# Fitting a minibinder to a fungal AB hydrolase-1 domain

An oily protein surface bordered by charges poses a double problem: a binder must cover the nonpolar side chains closely while presenting compatible chemistry to the polar groups around them. Here that surface belongs to an AB hydrolase-1 domain-containing protein from leotiomyceta, and the binder is a helical protein of 64 residues. All structures and outcomes described here are computed, not measured.

Target sequence: MATLQTVQTQFASVDGVNVAYRRFGKQNTFPLLYVNHLRGSIDVLDPLLFNIIAKIREVILYDSFGIGHSEGAVPDSTIAMASIATKLLAAVGVSKVDVIGFSMGGRVAQILAWDYPQLVHNPPLETA

Starting binder sequence: MSFREKGEEIFKKRKGGLEPSPAVKDAYRFFMLVVKSHEETKDLTIEELEEVAKRLLKMVKESQ

Predicted structure:
């Protein structure tokens, strides 16, 4: 069974920028897209957490532009970060996800849910 | 006690009316997606679910 530590890093081209991602876990629902915080990379994620989750969900983890093993430069806005996520999902053949993130990643997840509702299975995060 | 009620206990804030931070709300929602997936497959133990909750809360603290 693949784990965060054993799964190979794959690459997809997004607007001509090479984006690193890992995809593993049980394929029985929509994949779970995790959106990391601004300076976070796949390499600093908690393996035990994601390996447990992978027993019941397929998980997609990625390094956004300018982070970790991805090329390019860090985008100027969370709107741009969300656009990159949509293009990554398209490049890897995924049309619908549950999306989750924390801090900046939570903001990007909200934008995905609000602006790309056809892509997001879970409901938008509502903040007052 | 349901897994949803367990999640509430684990993610509960202090008595006295403090609202959870946005990051805590994110962690709770993530945990509930995991619980929903577990209900469909039943492939996790209660200990694994508790570990997920604890590690999600740790990520919240580190994101502050």
């Amino acid at each position: 069974m693949a784990t965060l530590q054993t799964v190979q890093t794959q690459f997809a081209s997004v607007d001509g920028v090479n984006v690193a991602y890992r995809r593993f876990g049980k394929q029985n629902t929509f994949p779970l897209l995790y959106v990391n915080h601004l300076r976070g990379s796949i390499d600093v994620l908690d393996p035990l957490l994601f390996n447990i989750i992978a027993k019941i969900r397929e998980v997609i983890l990625y390094d956004s532009f300018g982070i970790g093993h991805s090329e390019g430069a860090v985008p100027d806005s969370t709107i741009a970060m969300a656009s990159i996520a949509t293009k990554l999902l398209a490049a890897v053949g995924v049309s619908k996800v549950d999306v989750i993130g924390f801090s900046m990643g939570g903001r990007v997840a909200q934008i995905l849910a609000w602006d790309y509702p056809q892509l997001v299975h879970n409901p938008p995060l509502e903040t007052a | 006690m349901s897994f949803r009620e367990k999640g509430e206990e684990i993610f509960k804030k202090r008595k006295g009316g403090l609202e959870p931070s946005p990051a805590v709300k994110d962690a709770y929602r993530f945990f509930m997606l995991v619980v929903k997936s577990h209900e469909e497959t039943k492939d996790l133990t209660i200990e694994e679910l508790e570990e997920v909750a604890k590690r999600l809360l740790k990520m919240v603290k580190e994101s502050q």

The binder's second and third helices lie against hydrophobic target residues such as Leu49, Ile52, Ile53, Ile100 and Phe102, with the target's Asp46, Lys55 and Arg57 nearby. Each candidate makes one mutation in the parent sequence, the best design so far, and is compared with it.

## Asp26 to Val

Asp26, in the binder's second helix, rests against target Phe102. With valine here, predicted binding is essentially unchanged, and the parent sequence stays. Val26 only grazes target Glu126 and Thr127, while binder Ser63 picks up Phe102, so losses and gains may cancel.

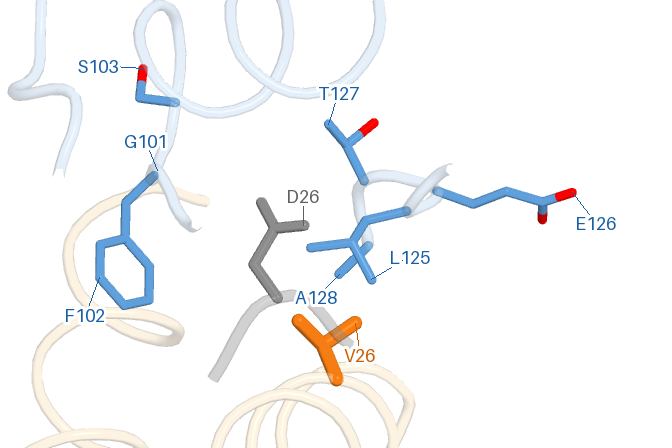
Asp26 to Val, with the old side chain in gray, the new one in orange and target residues, including Phe102, Glu126 and Thr127, in blue. Dashes in these pictures mark polar contacts in a single prediction; the description keeps to bonds found in a majority of the models.

## Asp26 to Thr

Threonine offers a neutral, polar replacement for the same aspartate beside target Phe102. The calculation has no real preference, so aspartate remains. Thr26 makes no lasting target contact, which suggests that this parent sequence depends little on the position.

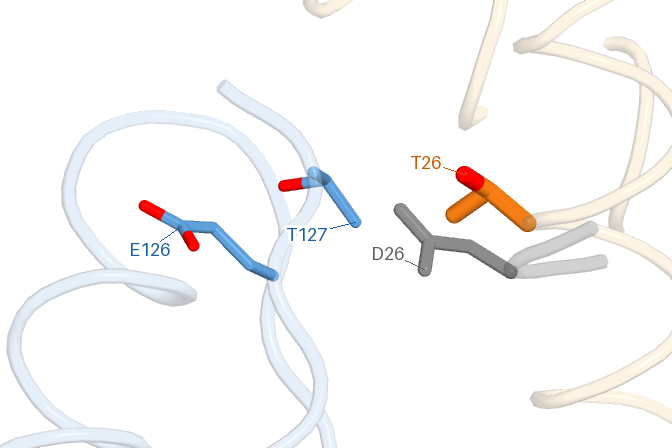
Asp26 to Thr near target Glu126 and Thr127, with the old binder superimposed on the new pose.

## Arg55 to Pro

In the third helix, binder Arg55 forms a salt bridge with target Asp46 and lies along target Leu48 and Leu49. The proline candidate is expected to be a far weaker binder and is dropped. It cannot be placed reliably on the target, so its contacts are unknown. Proline lacks both a charge and the backbone NH that helices use for hydrogen bonding, and either loss could contribute.

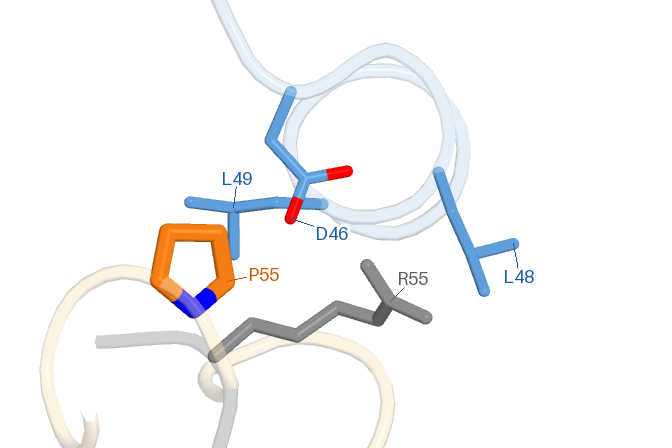
Arg55 to Pro, overlaid on the earlier design's pose beside target Asp46, Leu48 and Leu49.

## Val52 to Leu

Binder Val52, also in the third helix, touches target Leu49 and Ile52. Leucine leaves the modelled interaction about as strong as before and is not adopted. It keeps target Ile52 and exchanges Leu49 for Ile53, apparently an even trade of hydrophobic partners.

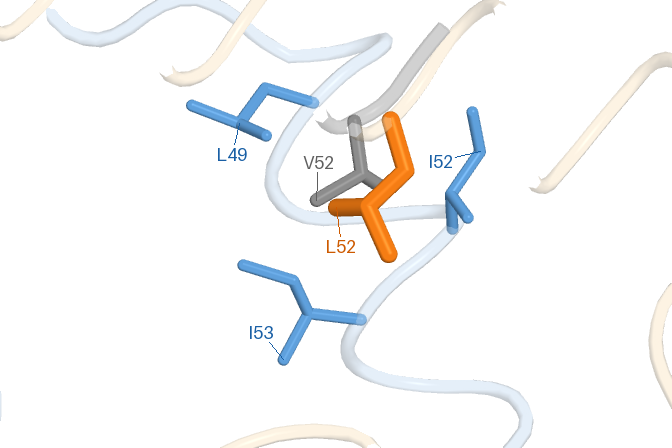
Val52 to Leu beside target Leu49, Ile52 and Ile53.

## Phe30 to Leu

From the second helix, binder Phe30 reaches target Leu32, Tyr34, Ile53, Ile100 and Phe102. Leucine is roughly equivalent by the score, and the parent sequence stands. Of those partners, Leu30 retains only Ile100 and Phe102, hinting that the ring's wider reach is dispensable.

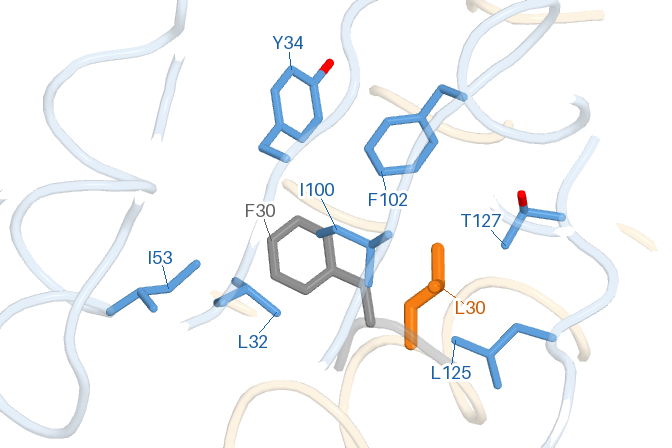
Phe30 to Leu among target Leu32, Tyr34, Ile53, Ile100 and Phe102.

## Leu33 to Asn

A helical turn along, binder Leu33 sits against target Asp98 and Ile100. Asparagine is predicted to diminish binding and is set aside. Asn33 touches target Ile100 and hydrogen bonds to Asn122, with a backbone hydrogen bond to target Arg57 as well. These bonds probably fail to repay the cost of stripping water from an amide and giving up nonpolar surface.

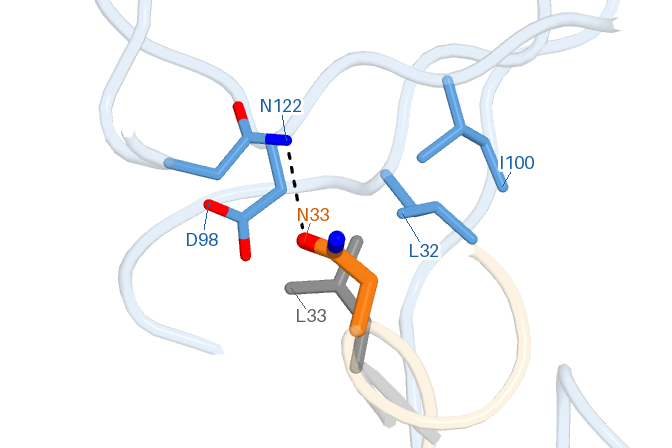
Leu33 to Asn near target Leu32, Asp98, Ile100 and Asn122.

## Glu48 to Ile

Binder Glu48, in the third helix, makes a salt bridge with target Lys55. Isoleucine is disfavored by the calculation, so glutamate stays. Ile48 touches target Ile52, but the charge pair disappears and binder Leu44 loses target Ile52 and Lys55. The salt bridge may help hold the neighboring packing in place.

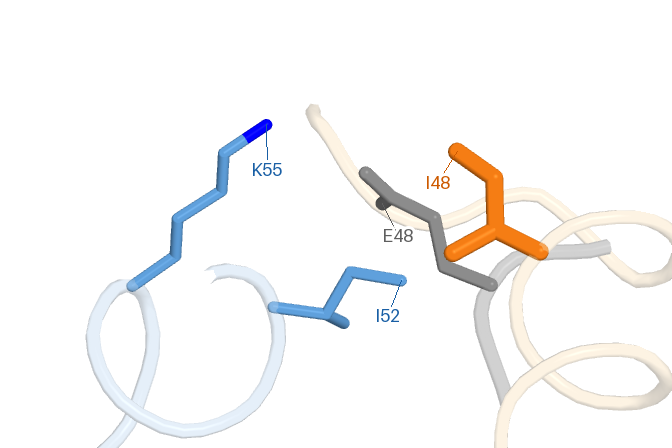
Glu48 to Ile beside target Ile52 and Lys55.

## Leu33 to Ile

This mutation replaces binder Leu33, which meets target Asp98 and Ile100, with its isomer. Predicted binding is about the same, and leucine is retained. Ile33 keeps both partners and adds target Asn122 and a backbone hydrogen bond to Arg57. However, the binder shifts and its Asp26 and Phe30 lose contacts, perhaps offsetting the gains.

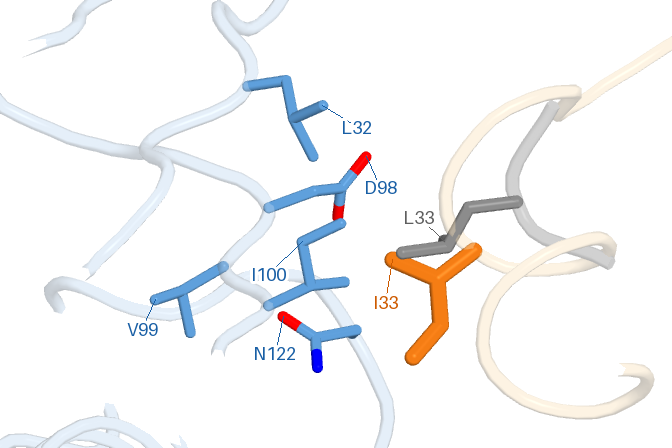
Leu33 to Ile among target Leu32, Asp98, Ile100 and Asn122.

## Asp43 to Gly

Binder Asp43, in the loop between the second and third helices, forms a salt bridge with target Lys26. With glycine, the modelled interaction gets stronger, and this candidate becomes the parent sequence. Gly43 merely brushes target Lys55 and Ile56. Elsewhere, binder Asp26 gains a hydrogen bond to the backbone of target Ser103, and binder Phe30 reaches target Phe50, though some other packing is lost. Glycine's backbone freedom may let the helices settle more comfortably.

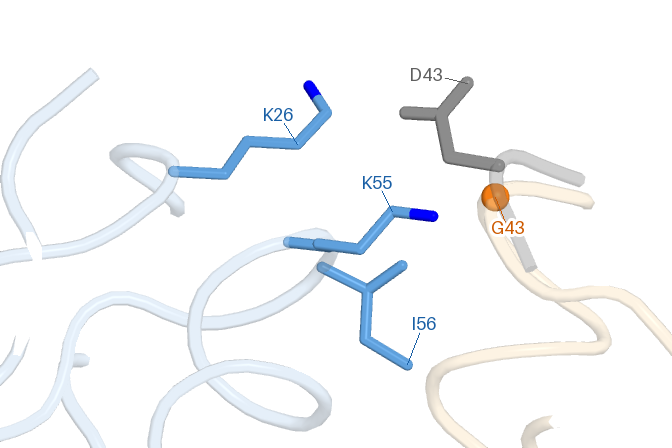
Asp43 to Gly with target Lys26, Lys55 and Ile56.

## Phe30 to His

Binder Phe30 now contacts target Tyr34, Phe50, Ile53 and Ile100. Histidine is far inferior by the score and is discarded. His30 touches target Ile100 and Phe102 and hydrogen bonds to the backbone of Gly101, while binder Asp26 loses its hold on target Phe102 and Ser103. A polar ring is probably costly to bury in such oily surroundings.

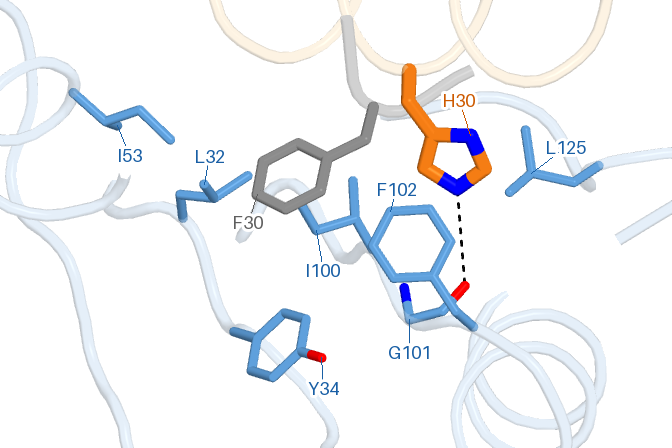
Phe30 to His near target Tyr34, Ile53, Ile100, Gly101 and Phe102.

## Leu57 to Ile

Binder Leu57 lies in the third helix and has no persistent contact with the target. The isoleucine candidate is expected to be a weaker binder and is not kept. Ile57 has no such contact either, so direct interactions do not explain the result. Branching near the backbone might disturb the binder's own packing.

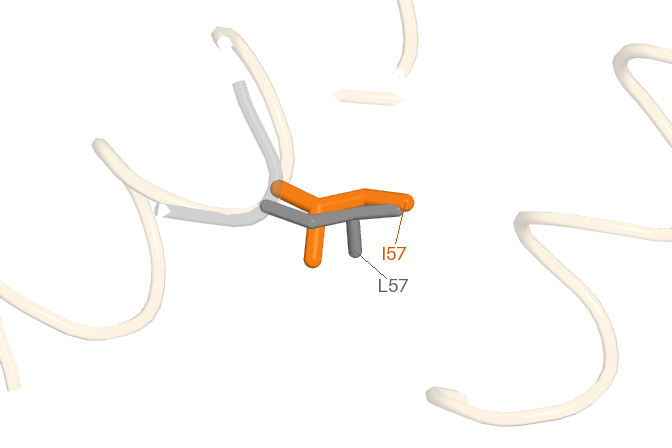
Leu57 to Ile, with no target residue close enough to draw.

## Phe30 to Ile

Isoleucine replaces the binder's Phe30 ring, which lies against target Tyr34, Phe50, Ile53 and Ile100. The mutation is predicted to boost binding and joins Gly43 in the parent sequence. Ile30 touches only target Ile100, but binder Leu33 regains that same residue and binder Ser63 meets target Phe102. A compact nonpolar side chain may let its neighbors approach. Leucine made little difference on an earlier parent sequence, so shape or context probably matters too.

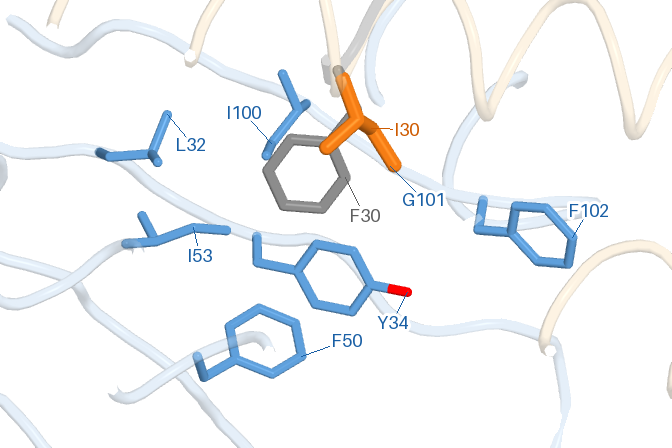
Phe30 to Ile among target Tyr34, Phe50, Ile53 and Ile100.

## Val52 to Ala

Binder Val52 spans target Leu49 and Ile52. With alanine, the modelled interaction gets much weaker, so valine stays. Ala52 reaches only target Ile52, and contacts rearrange elsewhere. Leucine also gave up target Leu49 but found another partner, whereas alanine likely leaves a gap.

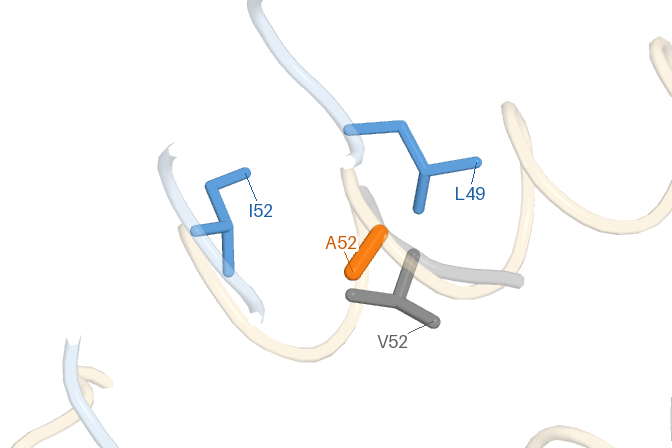
Val52 to Ala beside target Leu49 and Ile52.

## Arg29 to Asn

In the second helix, binder Arg29 leans on target Leu125 and sits close to target Arg107. Asparagine is favored by the calculation and enters the parent sequence. Asn29 preserves the Leu125 contact while removing a positive charge, which plausibly relieves repulsion from Arg107.

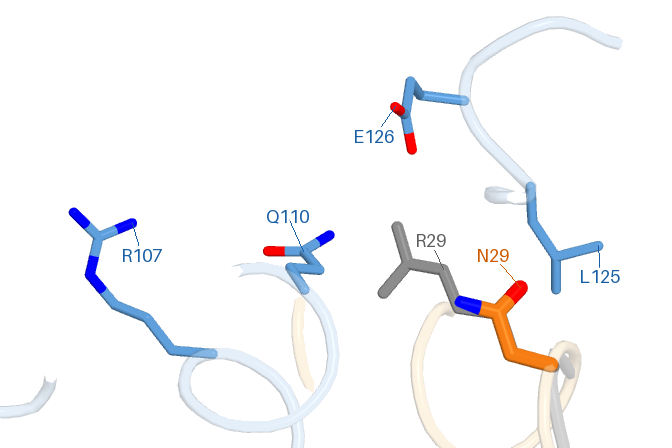
Arg29 to Asn near target Arg107, Gln110, Leu125 and Glu126.

## Asn29 to Ala

Alanine trims binder Asn29, which touches target Leu125, down to a methyl group. This candidate is inferior by the score, and asparagine remains. Ala29 still meets Leu125, so the contacts offer no clear explanation, but a lack of charge seems to be only part of asparagine's advantage.

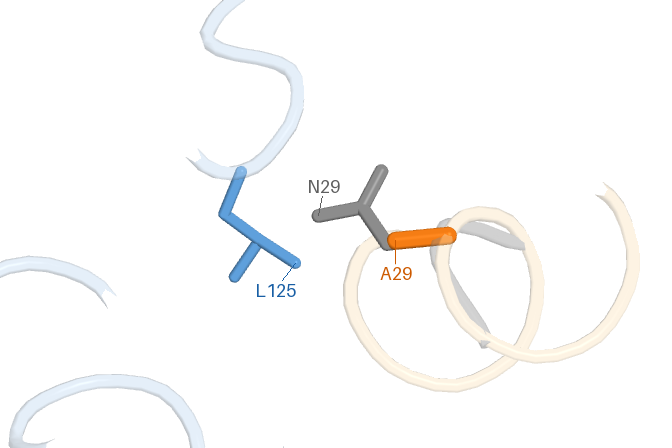
Asn29 to Ala beside target Leu125.

## Asn29 to Tyr

Tyrosine puts a large ring where binder Asn29 meets target Leu125. It is predicted to diminish binding and is passed over. Tyr29 keeps Leu125, reaches target Ile100 and hydrogen bonds to target Asn122 and the backbone of Pro123. Binder Leu33 meanwhile loses Ile100, so the ring may be displacing a useful neighbor.

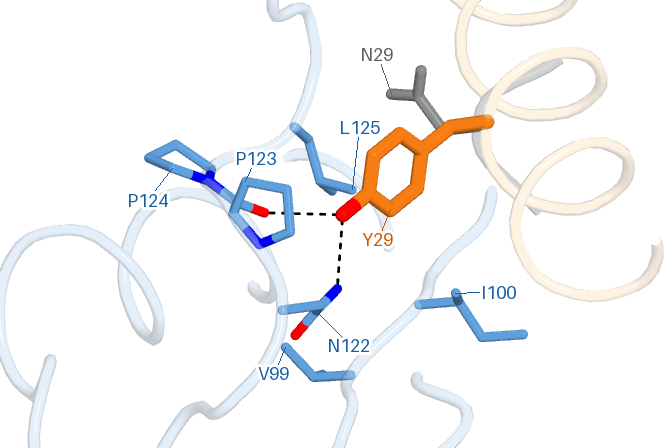
Asn29 to Tyr among target Ile100, Asn122, Pro123 and Leu125.

## Leu33 to Tyr

Binder Leu33 now nestles among target Leu32, Asp98, Ile100 and Asn122. The calculation disfavors tyrosine, leaving the parent sequence intact. Tyr33 exchanges target Asn122 for Arg57 and hydrogen bonds to both Arg57 and Asp98. As with asparagine here, added polar bonds seem a poor substitute for a well-fitting aliphatic side chain.

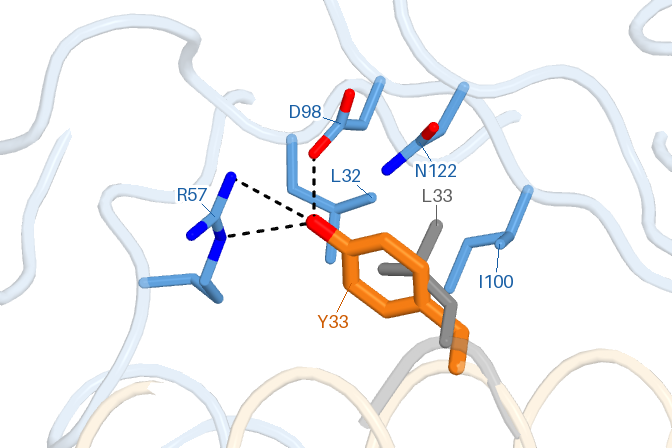
Leu33 to Tyr with target Leu32, Arg57, Asp98, Ile100 and Asn122.

## The resulting design

The best design combines Asp43 to Gly, Phe30 to Ile and Arg29 to Asn. It is expected to be a far stronger binder than the starting design, and its interface is predicted with confidence.

Final binder sequence: MSFREKGEEIFKKRKGGLEPSPAVKDAYNIFMLVVKSHEETKGLTIEELEEVAKRLLKMVKESQ

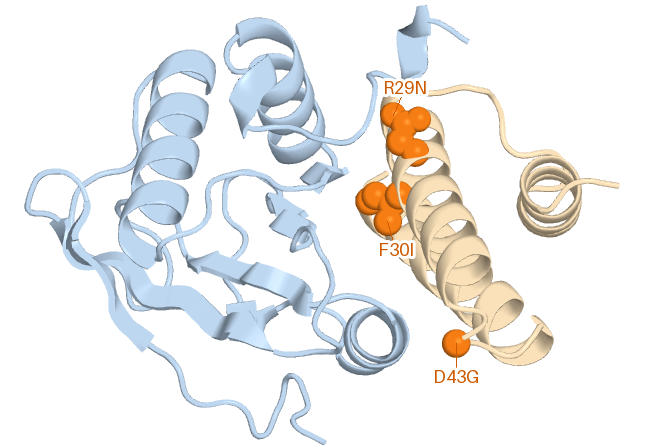
The whole final complex, with the target in pale blue, the binder in pale orange and the side chains that differ from the start as orange spheres.

## What this target wants from a binder

The predictions favor a core of medium-sized aliphatic side chains: binder Ile30 and Leu33 on the target strand bearing Ile100, and binder Val52 against target Leu49 and Ile52. Isoleucine at 33 and leucine at 52 appear tolerated. Binder Val34, Leu44, Leu56, Met59 and Val60 extend the hydrophobic cover, although no candidate tests them.

Around this core, the predictions favor keeping the salt bridges from binder Glu48 to target Lys55 and from binder Arg55 to target Asp46. They also prefer a small neutral amide at binder position 29, glycine at loop position 43 and leucine at 57.

The binder substitutions to avoid are proline at 55, histidine at 30, asparagine or tyrosine at 33, alanine at 52, and a positive, tiny or bulky side chain at 29. On this surface, the predictions tend to reward nonpolar fit and compatible charges over extra hydrogen bonds.